# Fitting a helical minibinder to a Spiribacter phytochrome sensor protein

The site on this phytochrome sensor protein from Spiribacter poses a problem of mixed chemistry. Its helices display leucine, valine and isoleucine side chains among amides, acids and arginines. A binder has to cover the greasy surface without crowding it or leaving polar groups cut off from both water and a partner.

Target sequence: MSGQTGESATPEHPIDEQAVLDYLRAHPELLQRHPDLVGQIDVPHPTGGVTSLIEYQVSILREENHALAERLDQLLQVARDNDRLVEQIHRFTLELLAANDLDSVLMAIRDGLRHDFRADVVEVILIGESLGAAGAPVLAPDDPRAQQLEDTFPGDQPVLGALDAEHRGLIFGDQADGLGSVAVIPMDEPPVRGFIAIGSRDADRYHGEQGTIFLGQLGALAARVLRRSSVGE

Starting minibinder, 82 residues: HLSEPEIIRNVIILAMAKSLVLVVRQIIKKGMPADDDTVDILKYFFDELAKQVSPEFNKILNEIKKEFDEAIEKLKEVMRKN

In silico complex, binder last:
């Protein structure tokens, strides 16, 4: 190979597409400096036609504008739903904080989840050696059911979905029949351990990442308030 | 930029954080019983929510945190008088 003697003839290797994109993004005035280039660039159309760069840019901008308008509408809807959510959390939190003993806290959890958050069934399962309230089962840590629950739901995040019949039965017992979706919310605020479980006959009720985040935070609140009531000597 | 699910996630978390400001203000307004454990529970819950907010929302989070901290200080002042 005698080496290159004509330095400006042609590039020796393909240009990195990402580098070109990055350069164009960093230098938006490049196209202003080269208006002839803008008019000469043709963009293949999916139907096999050709359009100018300016017409293509307008098409892209129109699509982006429509997408942004749709996102704005979705965010406005989320904002309206959030006012309702804020009110629901506000009421739930106040009722939990006003409860003075373990039984009252458990009642506030059940009533809040059924009434304000429209659960069809609610179970609160505590695991530990502390005296349990009349309204919730308290399982010893070595109880086989407690071990099975912790083995089945080992994480610190809610589990949402239909769950199979065995897991629904483990959590809800006789009330498991007819549930289309469930949420299992772990509580771990030592010495408080356990689960809040909610079920709905609607199979689509408890799904999605947003439900997981929301329910996880409610569970953390409930566990902390239960901790206050169980150790508030 | 954040995806739509990520934006919705953060808006929900911020709404929950804002609701805690309203809870503290309501405790003060109604003269509800409150002690140091009440303050600890409210701070704990706020801190857990704040950990989950994406950096893109830090400005909004910091505004809510300022309101929350101010509300908590007012609550502590009311508690000290009782």
């Amino acid at each position: 190979m005698s080496g290159q003697t004509g330095e400006s003839a042609t590039p020796e290797h393909p240009i990195d597409e990402q580098a070109v994109l990055d350069y164009l993004r960093a230098h938006p005035e490049l196209l202003q400096r080269h208006p002839d280039l803008v008019g000469q660039i043709d963009v293949p159309h999916p139907t096999g036609g050709v359009t100018s760069l300016i017409e293509y840019q307008v098409s892209i901008l129109r699509e982006e504008n429509h997408a942004l308008a749709e996102r704005l509408d979705q965010l406005l809807q989320v904002a309206r739903d959030n006012d309702r959510l804020v009110e629901q959390i506000h009421r739930f939190t106040l009722e939990l904080l006003a409860a003075n003993d373990l039984d009252s806290v458990l009642m506030a959890i059940r009533d809040g989840l059924r009434h304000d958050f429209r659960a069809d069934v609610v179970e609160v399962i505590l695991i530990g050696e502390s005296l349990g309230a009349a309204g919730a089962p308290v399982l010893a840590p070595d109880d086989p059911r407690a071990q099975q629950l912790e083995d089945t739901f080992p994480g610190d995040q809610p589990v949402l979905g239909a769950l199979d019949a065995e897991h629904r039965g483990l959590i809800f017992g006789d009330q498991a029949d007819g549930l289309g979706s469930v949420a299992v919310i772990p509580m771990d605020e030592p010495p408080v351990r356990g689960f809040i479980a909610i079920g709905s006959r609607d199979a689509d009720r408890y799904h999605g990442e947003q439900g997981t985040i929301f329910l996880g935070q409610l569970g953390a609140l409930a566990a902390r308030v239960l901790r206050r009531s169980s150790v508030g000597e | 930029h954040l995806s739509e699910p990520e934006i919705i996630r953060n808006v929900i978390i911020l709404a929950m954080a804002k609701s805690l400001v309203l809870v503290v203000r309501q405790i003060i307004k109604k003269g509800m019983p409150a002690d140091d454990d009440t303050v600890d529970i409210l701070k704990y819950f706020f801190d857990e929510l704040a950990k989950q907010v994406s950096p893109e929302f830090n400005k909004i989070l910091n505004e809510i945190k300022k309101e929350f901290d101010e509300a908590i200080e007012k609550l502590k002042e009311v508690m000290r008088k009782n």

All structures and outcomes here are computed rather than measured, with each effect judged by comparing predicted interfaces. Every mutant is made from, and compared with, the best design so far, called the incumbent.

## p.Phe45Leu

What happens when an aromatic ring in binder helix 2 gives way to leucine? The mutation is predicted to improve binding. Phe45 lies against target Gln217 and Leu221, and Leu45 keeps both while adding Ala220, which suggests that the branched side chain fits this spot more closely.

Helix 1 adjusts too: binder Arg9 gains a salt bridge to target Glu209, binder Met16 trades target Ile89 for Ile213, and binder Ile8 and Val11 lose some packing. The benefit may therefore not be wholly local. This mutant becomes the incumbent.

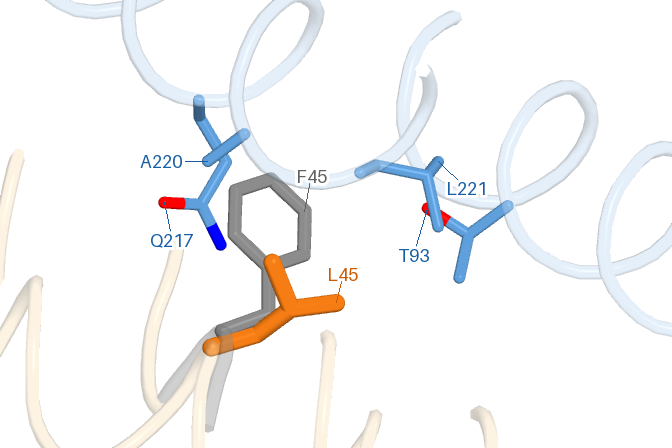
Binder p.Phe45Leu, with the old side chain gray, the new one orange, and target Thr93, Gln217, Ala220 and Leu221 blue. Dashes in these pictures mark polar contacts in a single prediction; the description keeps to bonds found in a majority of the models.

## p.Ile13Glu + p.Asp37Pro

How does the binder fare with glutamate in helix 1 and proline in helix 2? It is expected to be a weaker binder, so neither is kept. Ile13 rests on target Ile213, which Glu13 hardly reaches. Pro37 meets target Arg228 as aspartate does. Elsewhere, binder Thr38 gains a hydrogen bond to that arginine, while binder Gln26 loses its bond to target His90. Replacing a hydrophobic contact with a charge is a plausible cost, but the two mutations cannot be judged separately.

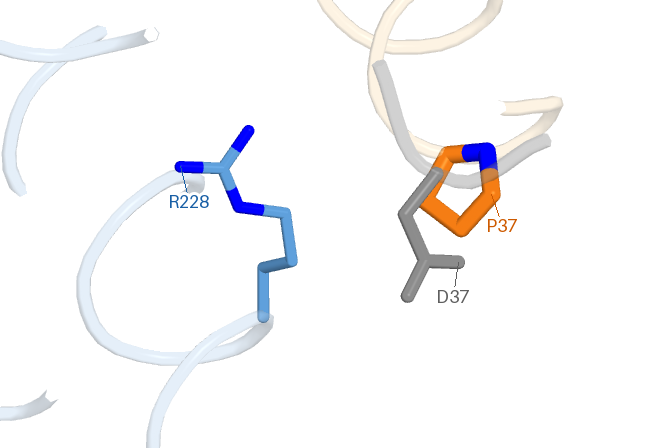
Binder p.Asp37Pro beside target Arg228.

## p.Glu4Ile

Does swapping an acid for a hydrophobe near the start of binder helix 1 matter? Predicted binding stays about the same. Glu4 only grazes target Leu75, whereas Ile4 leans on target Arg71. A contact at this edge of the interface may be too exposed to add much, and the incumbent stands.

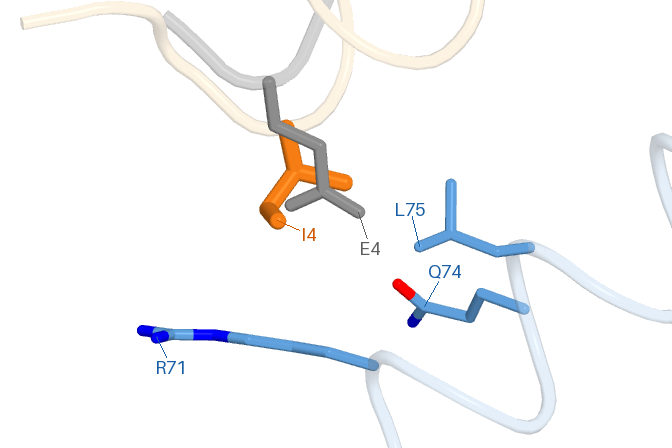
Binder p.Glu4Ile with target Arg71, Gln74 and Leu75.

## p.Met32Trp

What does tryptophan do in the loop between binder helices 1 and 2? It is predicted to impair binding, and Met32 stays. Methionine touches target Leu94, and tryptophan covers both Leu94 and Ala98, but the hydrogen bond from binder Gln26 to target His90 disappears. The rigid indole may disturb a corner that flexible methionine accommodates. Touching more of the target does not guarantee a better fit.

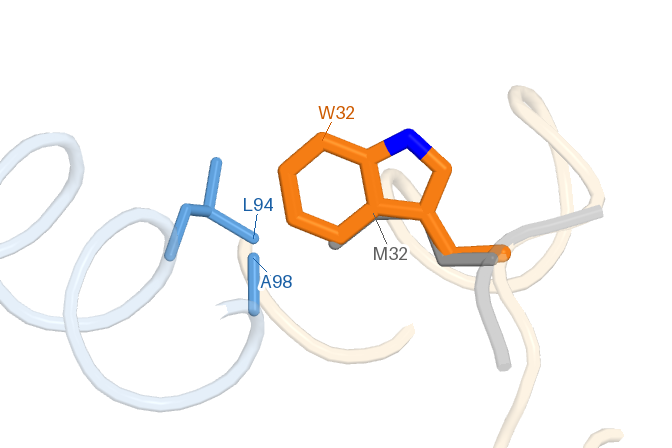
Binder p.Met32Trp with target Leu94 and Ala98.

## p.Glu4Ile + p.Tyr44His

What if isoleucine at binder position 4 comes with histidine in helix 2? The pair is expected to bind about as well as the incumbent and is not adopted. Ile4 exchanges a faint contact with target Leu75 for faint ones with Arg71 and Gln74. Binder Tyr44 hydrogen-bonds to target Glu189 and lies along Ala220 and Arg224. His44 keeps only Arg224 but now hydrogen-bonds to it, so one polar interaction may be standing in for another.

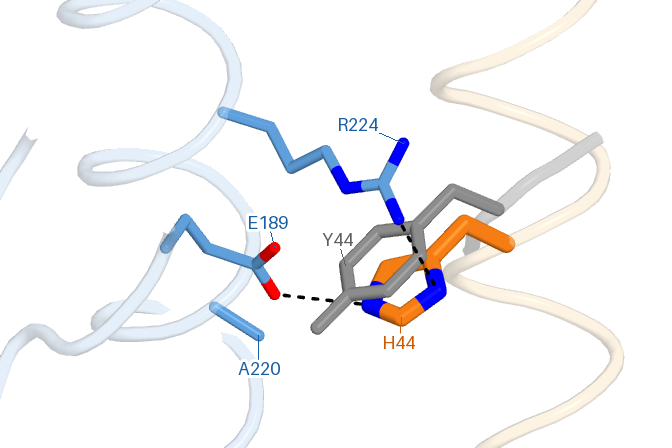
Binder p.Tyr44His with target Glu189, Ala220 and Arg224.

## p.Met16Gln

How does an amide compare with a thioether midway along binder helix 1? The glutamine mutant is expected to be a weaker binder. Met16 nestles among target Ile213, Phe214 and Gln217, while Gln16 retains only Phe214. Binder Gln26 also loses its bond to target His90. Since the two side chains are similar in length, the likely problem is polarity: an amide is costly to strip of water among largely nonpolar neighbours. Met16 is retained.

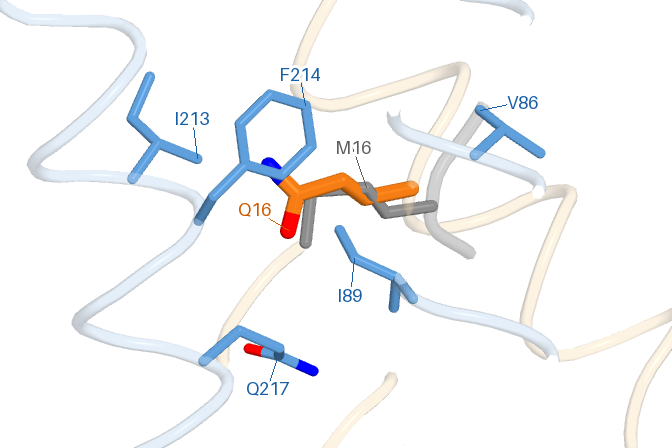
Binder p.Met16Gln with target Val86, Ile89, Ile213, Phe214 and Gln217.

## p.Ile12Phe

What follows from placing phenylalanine at position 12 of binder helix 1? This is predicted to improve binding greatly, and the mutant takes over as incumbent. Ile12 contacts target Gln210, Ile213 and Phe214, all on one helix. Phe12 still meets Gln210 and Ile213 and also reaches Asn82, Leu85 and Val86 on another. Spanning the two target helices plausibly explains the gain.

Meanwhile, binder Glu4 forms a salt bridge with target Arg71 and settles against Leu75, and binder Met16 shifts from target Ile213 back to Ile89.

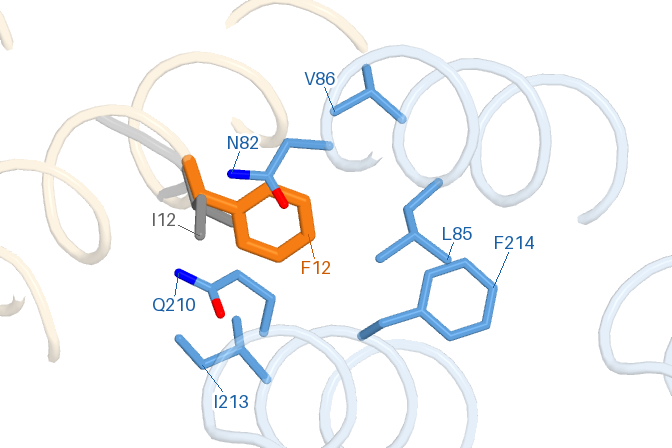
Binder p.Ile12Phe with target Asn82, Leu85, Val86, Gln210, Ile213 and Phe214.

## p.Glu4Ile

How does isoleucine at binder position 4 fare with Phe12 in place? Little change in binding is predicted, and Glu4 remains. The mutation removes the salt bridge to target Arg71 and leaves only a glancing contact with Leu75. That ion pair apparently contributes little, perhaps because water competes for both charges.

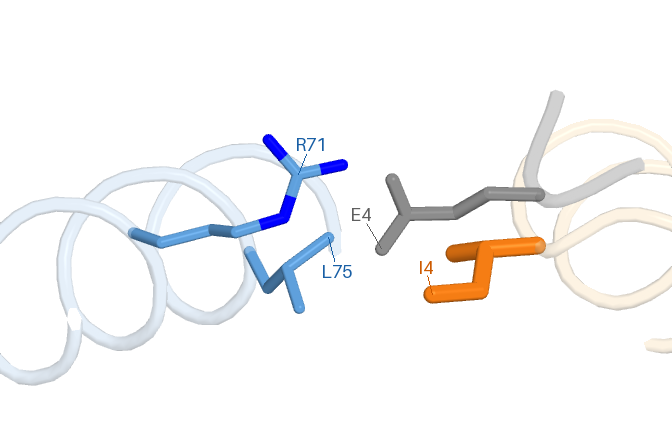
Binder p.Glu4Ile with target Arg71 and Leu75.

## p.Leu45Ser

What is the effect of serine at position 45 of binder helix 2? It is predicted to impair binding, so leucine is kept. The backbone hydrogen bond to target Gln217 survives, but the small polar side chain loses Ala220 and Leu221. Taken with the phenylalanine result, this suggests that the position needs nonpolar bulk of a particular shape.

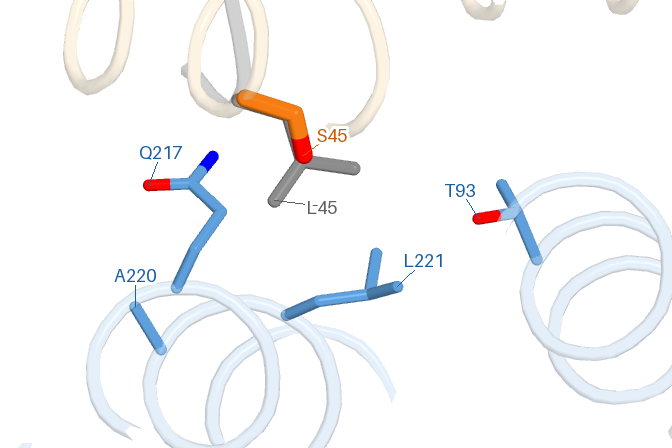
Binder p.Leu45Ser with target Thr93, Gln217, Ala220 and Leu221.

## p.Phe12Leu

How does leucine compare with phenylalanine at binder position 12? The two are expected to bind about equally, and the incumbent keeps Phe12. Leu12 gives up target Leu85 and Val86 but holds Asn82, Gln210 and Ile213. An aromatic ring thus seems unnecessary. What leucine and phenylalanine share, and isoleucine lacks, is the reach across to Asn82, possibly because they branch farther from the backbone.

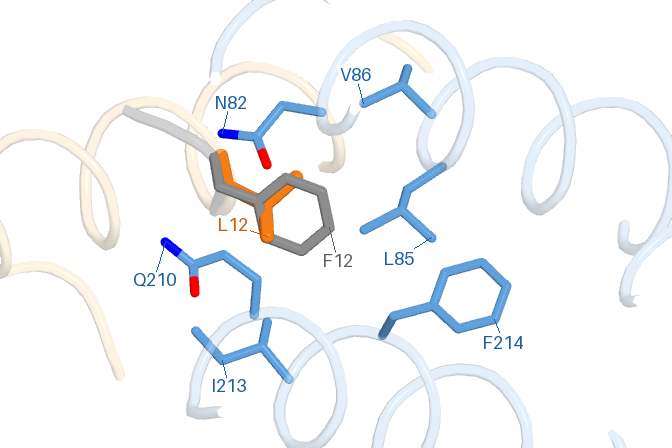
Binder p.Phe12Leu with target Asn82, Leu85, Val86, Gln210, Ile213 and Phe214.

## p.Ala15Lys + p.Glu48Arg

What comes of adding a positive side chain to each of binder helices 1 and 2? The result is expected to be a stronger binder, and both mutations pass into the incumbent. Ala15 scarcely meets target Val86, whereas Lys15 forms a salt bridge with target Asp83. Binder Glu48 only brushes target Gln217, whereas Arg48 hydrogen-bonds to it and to the backbone of Gly216, while lying across Gly216 and Ala220.

Binder Ile8 loses contact with target Leu75. Both long side chains appear to reach polar partners that their predecessors miss, though neither can be credited alone.

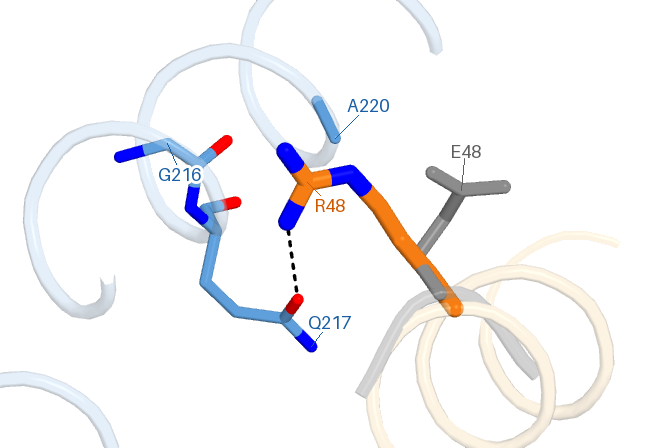
Binder p.Glu48Arg with target Gly216, Gln217 and Ala220.

## p.Asp37Glu

Does lengthening the acid early in binder helix 2 make a difference? Predicted binding is essentially unchanged, and Asp37 stays. Glu37 preserves the contact with target Arg228 and adds a salt bridge to Arg227. The attraction may be offset by the cost of ordering flexible, hydrated side chains.

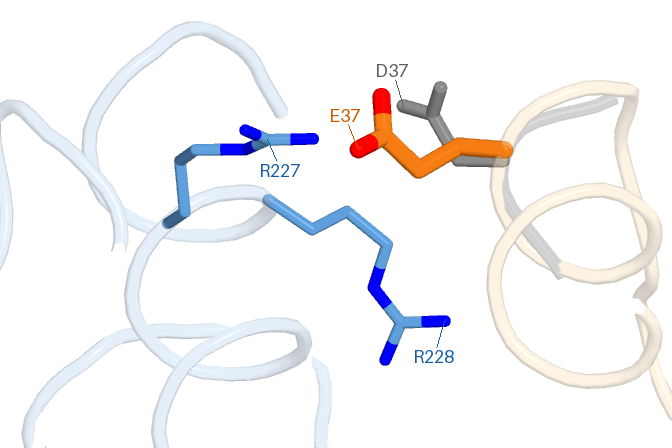
Binder p.Asp37Glu with target Arg227 and Arg228.

## p.Leu22Val

What about the shorter valine at position 22 of binder helix 1? This mutant is expected to bind much like the incumbent and is set aside. Leu22 skims target His90, and Val22 sits more closely against it, but the added contact seems too modest to matter.

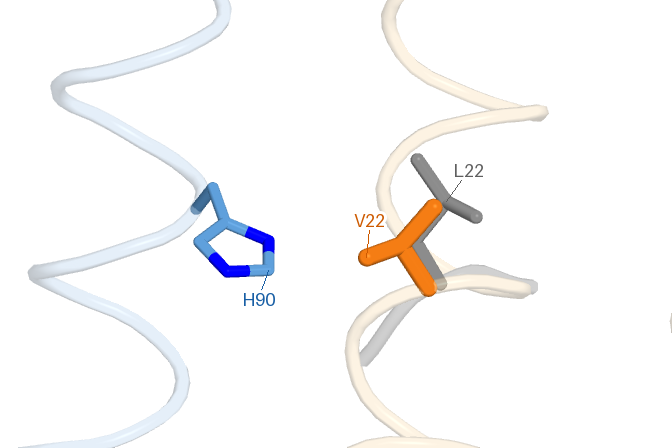
Binder p.Leu22Val beside target His90.

## p.Gln26Arg

How does arginine serve in place of glutamine late in binder helix 1? It is predicted to leave binding about level, so Gln26 remains. Both residues contact target Leu94, but arginine lacks the hydrogen bond to His90, and binder Ile41 loses touch with target Val225. The His90 bond looks dispensable here, which cautions against blaming its loss alone for the earlier setbacks.

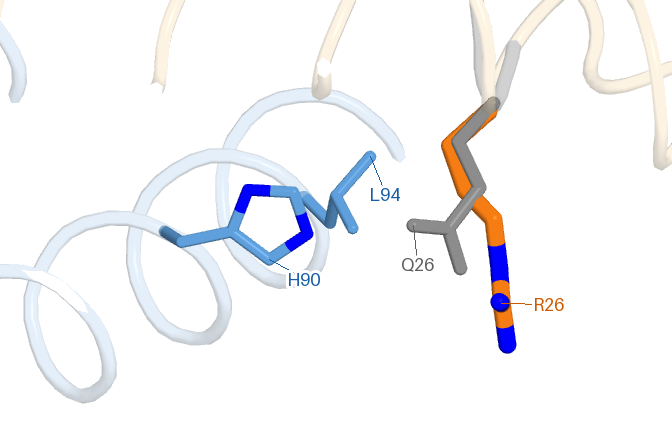
Binder p.Gln26Arg with target His90 and Leu94.

## p.Leu49Val

What does trimming leucine to valine do in binder helix 2? No real shift in binding is predicted, and the incumbent holds. Either side chain rests against target Gln217, suggesting some latitude in size. Elsewhere, binder Lys15 picks up target Val86 while binder Arg9 lets go of target Ile213.

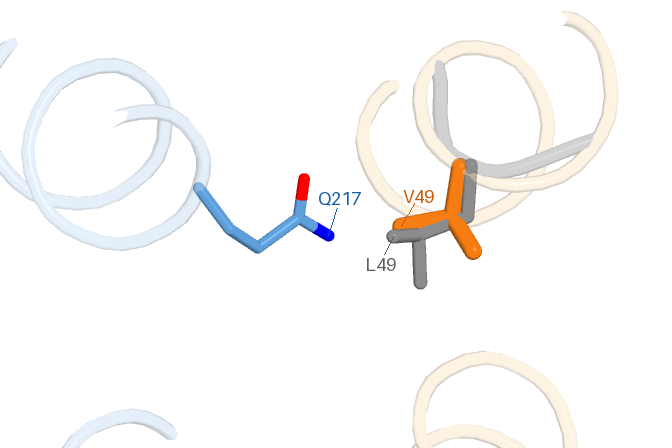
Binder p.Leu49Val beside target Gln217.

## p.Glu4Ile

What does isoleucine at position 4 do in a binder carrying Lys15 and Arg48? Binding is again expected to be about the same, and the mutation is not taken up. Ile4 keeps glutamate's contact with target Leu75 but forfeits the Arg71 salt bridge, while binder Lys15 gains target Val86. This edge position seems to accept either chemistry.

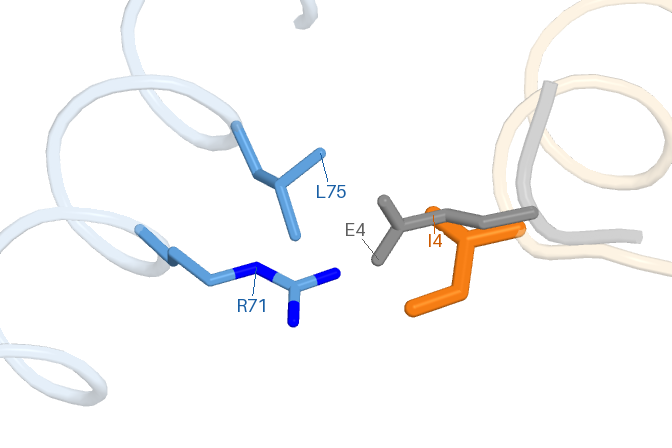
Binder p.Glu4Ile near target Arg71 and Leu75.

## p.Asp37Thr

What happens when neutral threonine replaces the acid at position 37 of binder helix 2? The mutation is predicted neither to improve nor to impair binding appreciably, leaving the incumbent in place. Thr37 lies against target Arg228 as aspartate does, so this contact probably does not depend on a negative charge.

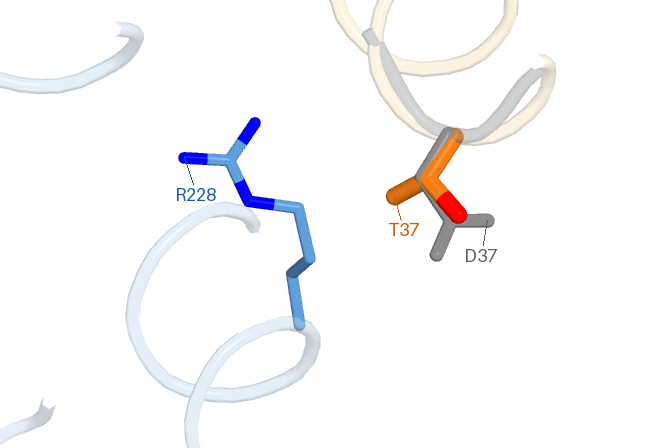
Binder p.Asp37Thr beside target Arg228.

## p.Ile12Phe + p.Ala15Lys + p.Phe45Leu + p.Glu48Arg

The best design overall carries these four mutations. It is expected to be a far stronger binder than the starting design, and its interface is modelled with confidence.

Final sequence: HLSEPEIIRNVFILKMAKSLVLVVRQIIKKGMPADDDTVDILKYLFDRLAKQVSPEFNKILNEIKKEFDEAIEKLKEVMRKN

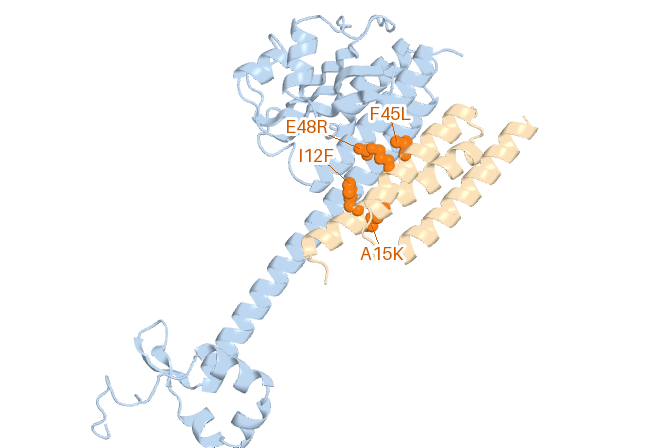
The whole final complex, with the target pale blue, the binder pale orange and the side chains that differ from the start as orange spheres.

## What this target wants from a binder

The predictions favor a well-fitted hydrophobic centre. Binder position 12 makes the largest difference, with phenylalanine or leucine spanning from target Asn82 to Gln210 and Ile213. Leucine suits binder position 45, against target Ala220 and Leu221, and methionine suits position 16, near target Ile89. Binder Val23, Ile41 and Leu42 extend the nonpolar surface over target Leu94 and Leu97, although no mutant tests them.

Around this centre, the predictions favor the long cations Lys15 and Arg48 together, facing target Asp83 and Gly216 with Gln217, respectively. Binder positions 4, 22, 26, 37, 44 and 49 show some tolerance, and salt bridges at the ends of the interface make little predicted difference.

They disfavor isoleucine at binder position 12, phenylalanine or serine at 45, glutamine at 16, tryptophan at 32, and Glu13 combined with Pro37. In these models, shape and nonpolar character at the centre matter more than simply adding contacts.